# Designing a minibinder for a Fido domain protein

The site is a largely helical surface where leucine, isoleucine and phenylalanine side chains lie among acidic and other polar groups. A binder has to cover the greasy patches without burying charges that lack a partner. The target is a Fido domain-containing protein from Candidatus Chloroploca, and the binder has 86 residues. Every structure and binding outcome here comes from computation, not measurement.

Target sequence: MHYLDATDLLIIHQALIEQFGGMPGITEAGFARLQAAAATPQQSMFEIDLYPDLASKIGALAYALIRGHPFSDGNKRVAVVALDLMATLNGARLTASNDEMYTLAIEAAEHRARAEVIAWVREHLMVTNA

Starting binder: MKEISIFEAMERLGLKIEEVTEILNKLSKVLMEYMEKNKEEYNSGNSSDLFFGGAEFIPSGSFKSLIFAIIEVYKELRAEREKKKA

The predicted pose of the binder on its target:
């Protein structure tokens, strides 16, 4: 299982801001939330993985980025790129269109629970090297 | 409400000045090449697929190409970090 660390997420954010604009930056509190978001896919409780499969891992990461709001701007964009990147690193791809990904990100920021984000990911995740 | 730079953030994660500089230079170079290759998509004034906006939009075709560019940068930098550990 290949994970994205905080450095990877910072690279993604920098790329998005440089290419498409927006307010750069992260606060001290935001940086702490970024590190927490990056650690989320590997969280365990009582030695049990909270997110045992790829879909739950990448869905939880995206949810944590959107709701944790670590960056000054572009948190939804970082989350969507992180979904695609982490899926690709683990031999899968997301089958959703950009419009569907955008809709998920908006709903996750406003109304969707973590489990609903994970369910969406599971419905749109395809293993590419069976 | 104190902001920190990407350089300071990466340094706190254990990266050296040389590593941060290399990451930012490679990123800038790859993104410039990507933008030049996809110039017409980025300059289109009529795209319903924009995902930046709103105001967060990225043109639909360019978004997937941008993800591939970021993946290539990531793979290269990860490989270099692993070599330095060996």
């Amino acid at each position: 299982m290949h994970y994205l660390d905080a450095t990877d997420l910072l690279i993604i954010h920098q790329a998005l801001i440089e290419q498409f604009g927006g307010m750069p930056g992260i606060t001290e509190a935001g940086f702490a939330r970024l590190q927490a978001a990056a650690a989320t896919p590997q969280q365990s409780m009582f030695e049990i993985d909270l997110y045992p499969d790829l879909a739950s891992k990448i869905g939880a990461l995206a949810y944590a980025l959107i709701r944790g709001h670590p960056f000054s701007d572009g948190n939804k964009r970082v989350a969507v790129v992180a979904l695609d990147l982490m899926a690709t690193l683990n031999g899968a791809r997301l089958t959703a269109s950009n419009d569907e990904m955008y809709t998920l990100a908006i709903e996750a920021a406003e109304h969707r629970a973590r489990a609903e984000v994970i369910a969406w990911v599971r419905e749109h995740l395809m293993v590419t090297n069976a | 409400m104190k902001e920190i730079s990407i350089f300071e953030a990466m340094e706190r994660l254990g990266l050296k000045i040389e590593e941060v500089t290399e990451i930012l230079n490679k990123l800038s170079k790859v993104l410039m090449e990507y933008m030049e290759k996809n110039k017409e998509e980025y300059n289109s004034g009529n795209s319903s697929d924009l995902f930046f906006g709103g105001a967060e939009f990225i043109p639909s075709g360019s978004f997937k190409s941008l993800i591939f560019a970021i993946i290539e940068v990531y793979k290269e930098l990860r490989a270099e970090r692993e070599k330095k550990k060996a």

Each mutant is built from and compared with the template, the best design up to that point. Changes always refer to binder residues.

1. Leu27→Glu + Met35→Phe + Lys64→Tyr is predicted to destabilize the complex, and the mutant cannot be placed reliably. In the template, Leu27 and Met35 of helix 2 cover target Ile11, Gln14, Ala15 and Gln19, while Lys64 in helix 3 pairs with target Asp84. Putting a charge against nonpolar groups and removing a salt bridge are both plausible costs.

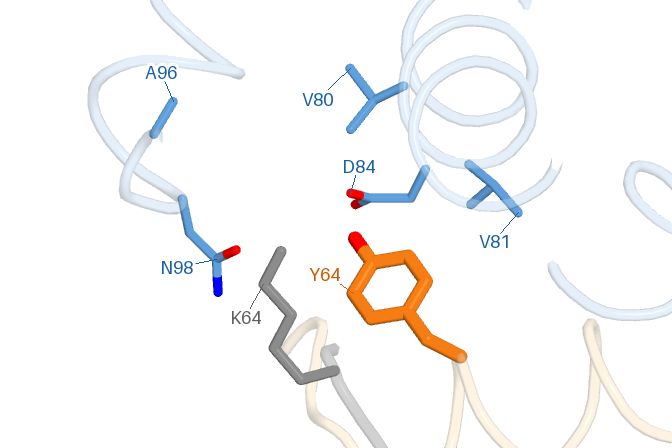
Lys64→Tyr, overlaid on the earlier design's pose near target Val80, Val81, Asp84 and Asn98, with the old side chain gray, the new one orange and target residues blue. In every panel, a dashed line is a polar contact in that particular model; the description keeps to bonds found in a majority of the models.

2. Ile4→Leu + Tyr74→Leu is predicted to stabilize the complex and becomes the template. In the binder's opening loop, Leu4 keeps the backbone hydrogen bond to target Ile26 and the contacts with Ile26 and Phe31, adding Glu28. In helix 3, Leu74 stays against target Asp8 but leaves Leu89, and nearby Ile70 gains target Ile12. Either change could account for the benefit.

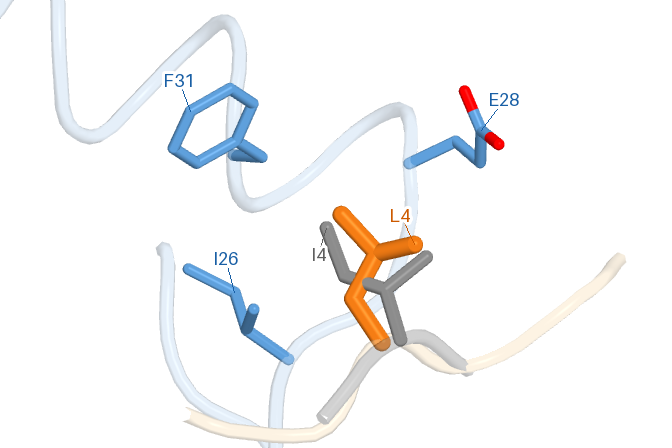
Ile4→Leu beside target Ile26, Glu28 and Phe31.

3. For Arg12→Lys + Leu31→Val, the prediction is a less stable complex. Lys12 in helix 1 still lies against target Phe31 but lacks arginine's salt bridge to Glu28. The shorter Val31 in helix 2 loses target Ala15 and only grazes Gln19. The two effects cannot be separated here.

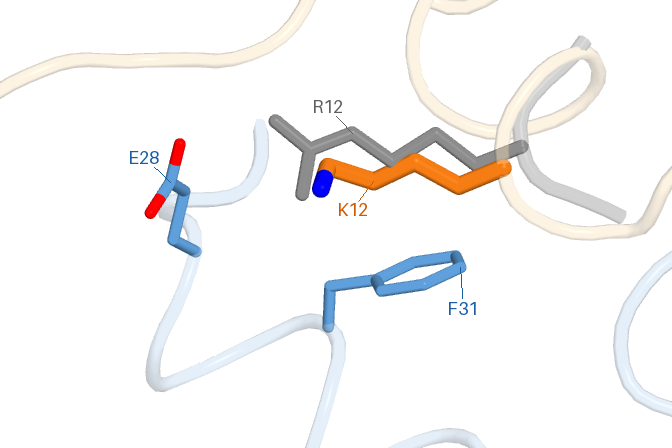
Arg12→Lys with target Glu28 and Phe31.

4. Leu13→Gln alone is predicted to destabilize the complex, leaving its arrangement uncertain. Leu13 in helix 1 sits among target Ala6, Thr7, Phe31 and Gln35. This partly greasy niche probably cannot repay the cost of stripping water from an amide.

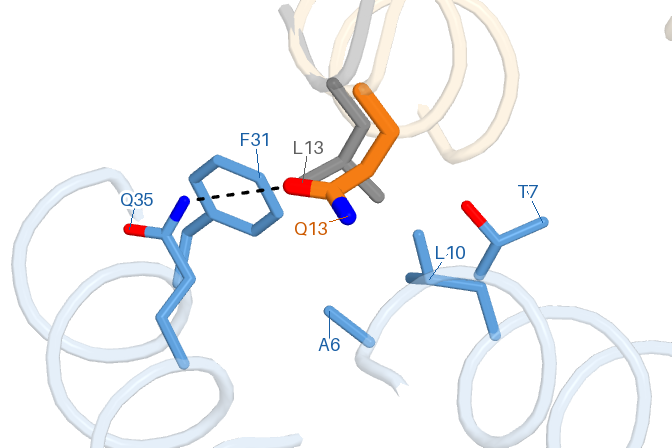
Leu13→Gln among target Ala6, Thr7, Leu10, Phe31 and Gln35.

5. Ile71→Tyr leaves predicted stability about the same, and the template stands. The ring preserves this helix 3 position's contacts with target Leu85 and Thr88 and extends to Leu89. There appears to be room for bulk here, but no clear reward.

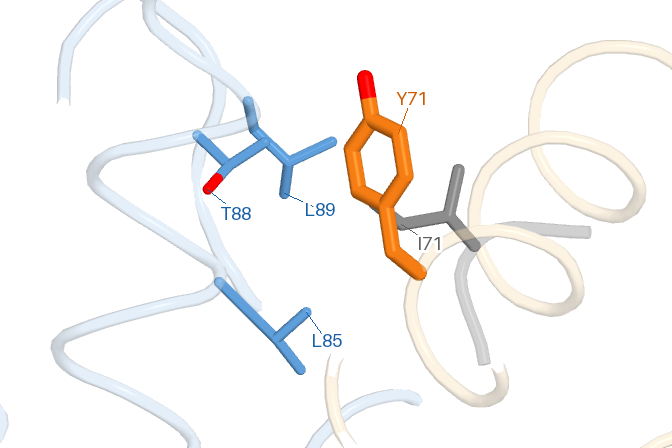
Ile71→Tyr next to target Leu85, Thr88 and Leu89.

6. Ile23→Tyr + Leu24→Val + Leu31→Ala is predicted to destabilize the complex greatly, and no dependable binding geometry emerges. These helix 2 positions formerly met target Ile11, Gln14 (lightly) and Ala15, respectively. Enlarging one side chain while shortening two may spoil the fit between the helices.

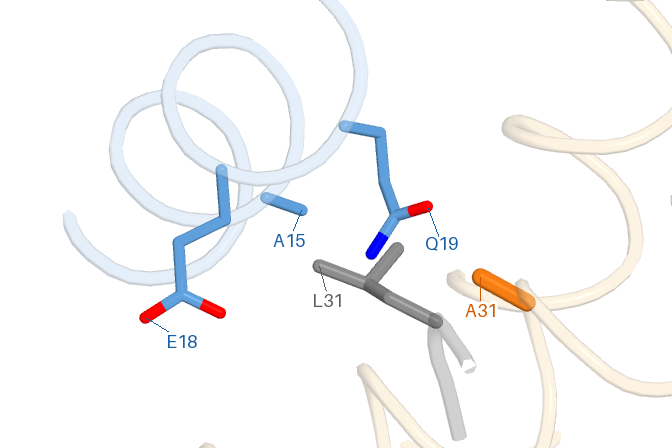
Leu31→Ala near target Ala15, Glu18 and Gln19.

7. With Arg12→His + Leu31→Ile, the complex is predicted to be much less stable, and the binder's position is unresolved. Histidine is poorly suited to reproduce arginine's ion pair with target Glu28, while isoleucine branches closer to the backbone than the leucine that met target Ala15. The same two positions changed in mutant 3, so blame remains shared.

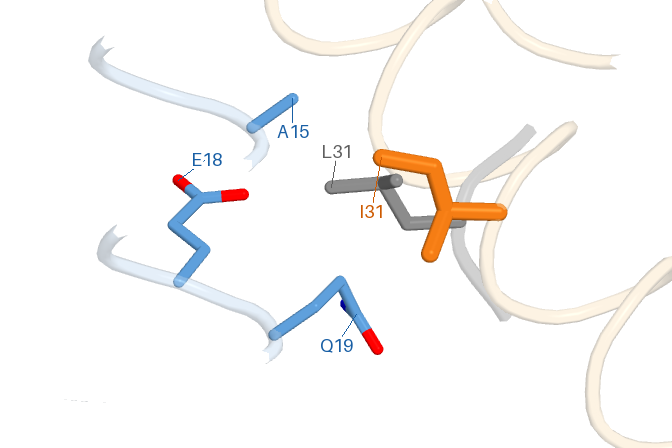
Leu31→Ile near target Ala15, Glu18 and Gln19.

8. Leu4→Thr + Phe63→Asn + Ile71→Tyr brings a large predicted destabilization, with no trustworthy placement. Tyr71 was tolerated alone, so suspicion falls on the other changes. They put small polar groups where Leu4 covered target Ile26 and Phe31, and where Phe63 in helix 3 covered target Val80, Val81 and Asn98.

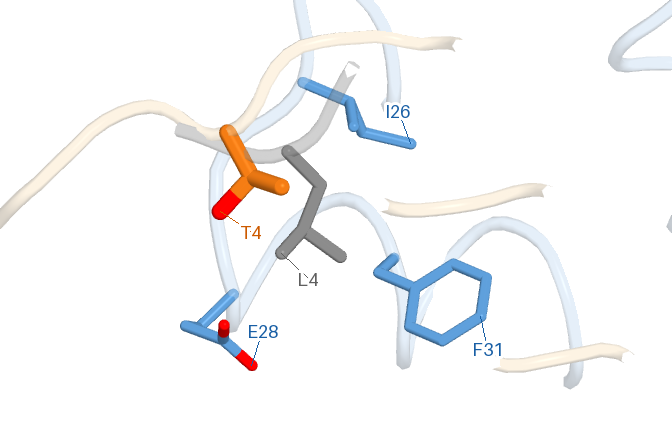
Leu4→Thr beside target Ile26, Glu28 and Phe31.

9. Leu24→Phe is predicted to be roughly neutral and is not kept. Leucine only brushed target Gln14, whereas the ring rests against both Gln14 and Ile11. Binder Ile6 and Leu15 also gain contacts, but Leu13, Leu27 and Leu31 lose some, suggesting that the packing is merely redistributed.

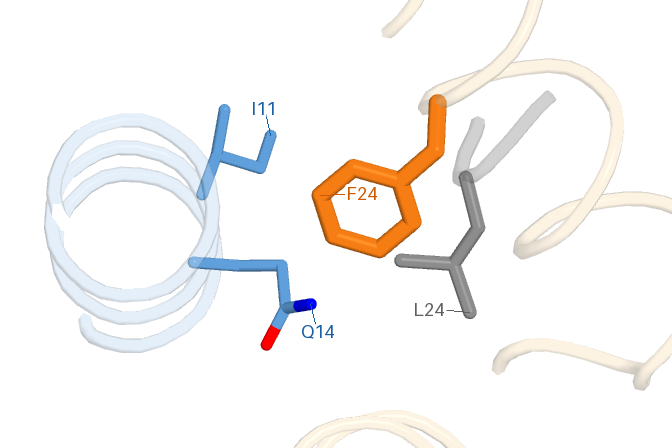
Leu24→Phe with target Ile11 and Gln14.

10. Met1→Gln + Ile6→Phe + Leu31→Phe is predicted to stabilize the complex, and all three changes carry forward. Gln1 reaches target Thr27, where methionine had no consistent partner. Phe6 in helix 1 retains target Leu10 and Gln14, and binder Phe31 trades target Ala15 for Gln19. Elsewhere, binder Met10 and Leu15 gain target Thr7, and Ile58 gains target Phe20. The larger rings may cover the surface better, though no change is tested alone.

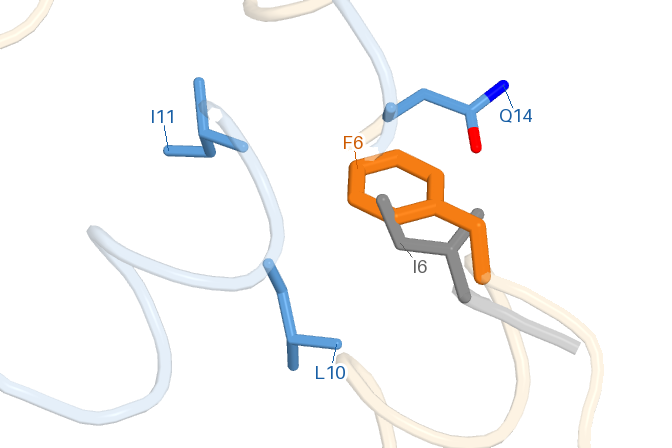
Ile6→Phe beside target Leu10, Ile11 and Gln14.

11. Asp49→Gln + Gly54→Arg + Lys75→Met makes little difference to predicted stability, so the template stays. Loop position 49 has no persistent partner before or after, and Arg54 loses glycine's faint contact with target Tyr102. Met75 in helix 3 settles against target Leu89 more fully than lysine did, without a net benefit.

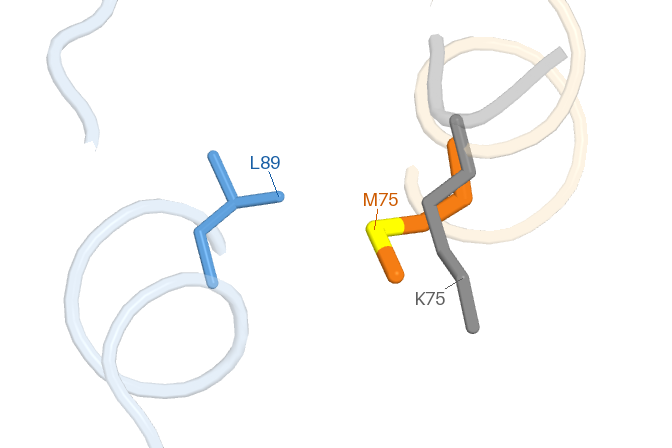
Lys75→Met next to target Leu89.

12. Lys2→His + Leu4→Ser is predicted to destabilize the complex. His2 loses the backbone hydrogen bond to target Glu28. Ser4 keeps its own to target Ile26 but gives up leucine's contacts with target Glu28 and Phe31. Together with mutant 8, this suggests that position 4 needs a nonpolar side chain as well as backbone pairing.

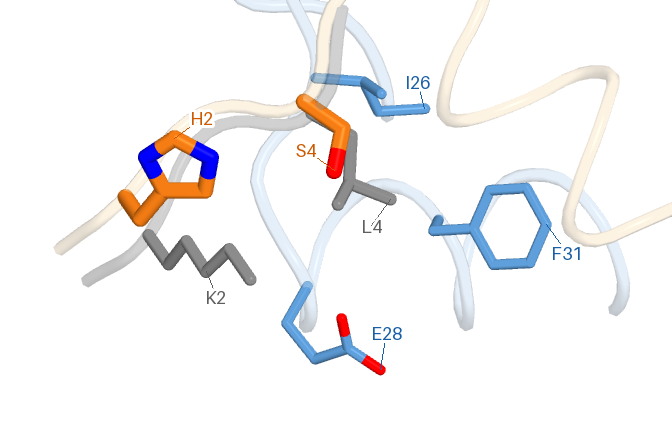
Leu4→Ser and Lys2→His with target Ile26, Glu28 and Phe31.

13. A strong destabilization is predicted for Leu13→Val + Phe31→Tyr + Ile70→Gln, which finds no convincing orientation. The changes shorten a side chain facing target Ala6, Thr7 and Phe31, add a hydroxyl near target Gln19, and replace the helix 3 isoleucine covering target Ile12 and Leu85. An amide in that last, greasy setting is a plausible culprit.

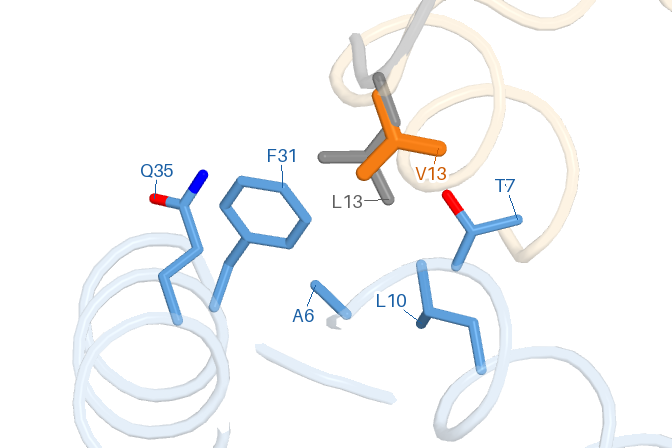
Leu13→Val among target Ala6, Thr7, Leu10, Phe31 and Gln35.

14. Leu13→Val + Ile67→Lys + Lys75→Arg is predicted to stabilize the complex and replaces the template. Val13 exchanges target Ala6 for Leu10 while keeping Thr7 and Phe31. Ile67 in helix 3 simply lay against target Asp84; lysine forms a salt bridge with it, hydrogen-bonds to Asn98 and touches Val81. Arg75 only skims target Thr88 and Leu89. Charge pairing is an attractive explanation, though not isolated. Since Val13 is acceptable here, mutant 13 more likely suffers from Tyr31 or Gln70.

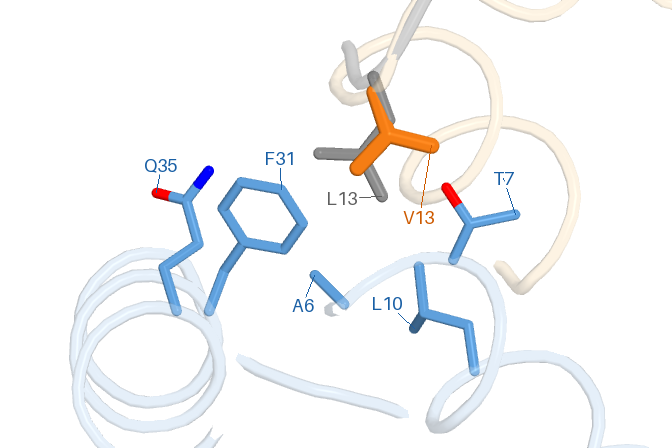
Leu13→Val with target Ala6, Thr7, Leu10, Phe31 and Gln35.

15. Phe63→Leu on its own is predicted to stabilize the complex and is adopted. Leucine keeps target Phe20 and Asn98 but gives up Leu16, Val80 and Val81. In the binder's long loop, Phe51 gains target Arg77 as Ile58 loses it, and Phe52 gains target Phe20. The local contacts do not explain the improvement; a smaller, still nonpolar side chain may let the loop settle better.

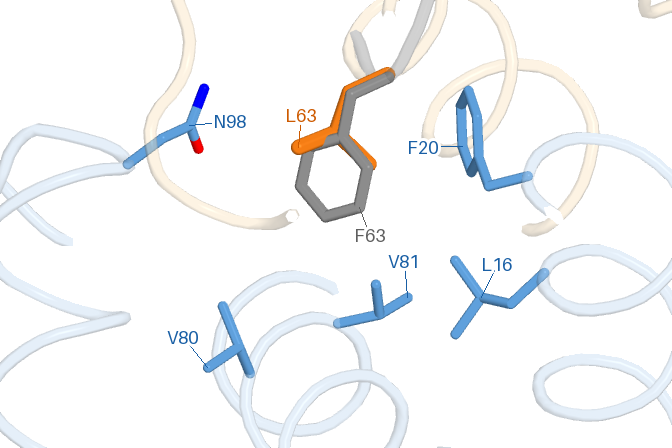
Phe63→Leu among target Leu16, Phe20, Val80, Val81 and Asn98.

16. Thr21→Ala has no appreciable effect on predicted stability and is set aside. Neither side chain at this helix 2 position makes lasting contact with the target.

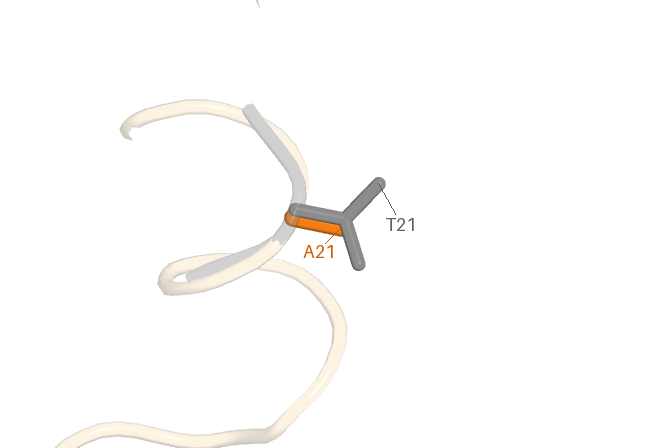
Thr21→Ala, with no target residue near enough to draw.

17. Lys2→His + Arg12→Leu + Pro59→Met leaves the complex about as stable in prediction, and the template is retained. Position 2 makes only glancing contacts either way. Leu12 stays on target Phe31 without the Glu28 salt bridge, while loop residue Met59 gains target Phe20. That gain may offset a loss, or the salt bridge may be dispensable. This casts more suspicion on position 31 in mutants 3 and 7, and on Ser4 in mutant 12.

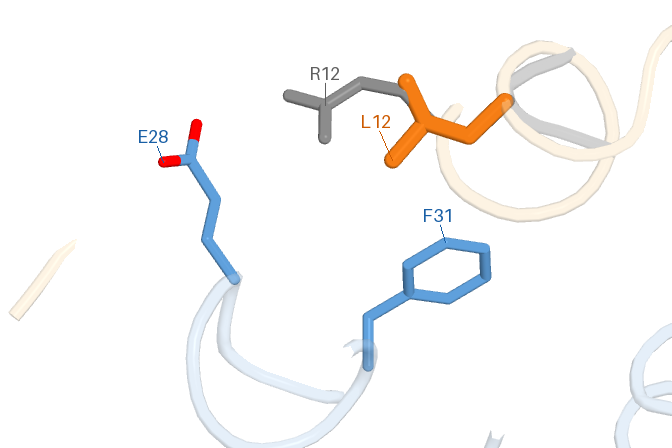
Arg12→Leu with target Glu28 and Phe31.

The best design overall is mutant 15, which includes the changes from mutants 2, 10 and 14. Its interface is modelled with confidence, and its complex is predicted to be far more stable than the starting one.

Final binder: QKELSFFEAMERVGLKIEEVTEILNKLSKVFMEYMEKNKEEYNSGNSSDLFFGGAEFIPSGSLKSLKFAIIEVLRELRAEREKKKA

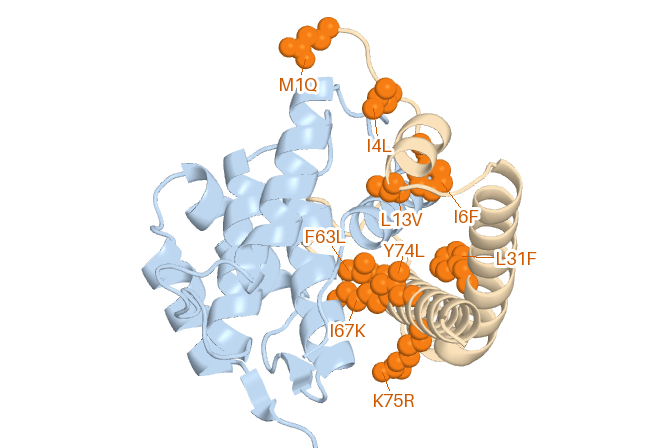
The whole final complex, with the target pale blue, the binder pale orange and side chains that differ from the start as orange spheres.

The predictions favor a broad nonpolar face bordered by matched charges. Binder position 4 suits leucine over target Ile26 and Phe31, with its backbone bonded to Ile26. Binder Phe6, Met10 and Val13 cover target Leu10, while Ile23, Leu27 and Phe31 follow target Ile11, Ala15 and Gln19. Binder position 63 prefers leucine to phenylalanine beside target Phe20, and Ile70 and Ile71 cover target Leu85. Around this face, binder Lys67, Arg78, Arg81 and Arg12 pair with target Asp84, Asp8, Asp5 and Glu28, respectively, although Arg12 appears replaceable.

The clearest thing to avoid is a polar side chain such as glutamine at binder position 13. Evidence from combined changes also argues against polar residues at 4, 27, 63 and 70, and against small or β-branched ones at 31. Extra bulk at 24 or 71 adds contact without a predicted gain in stability.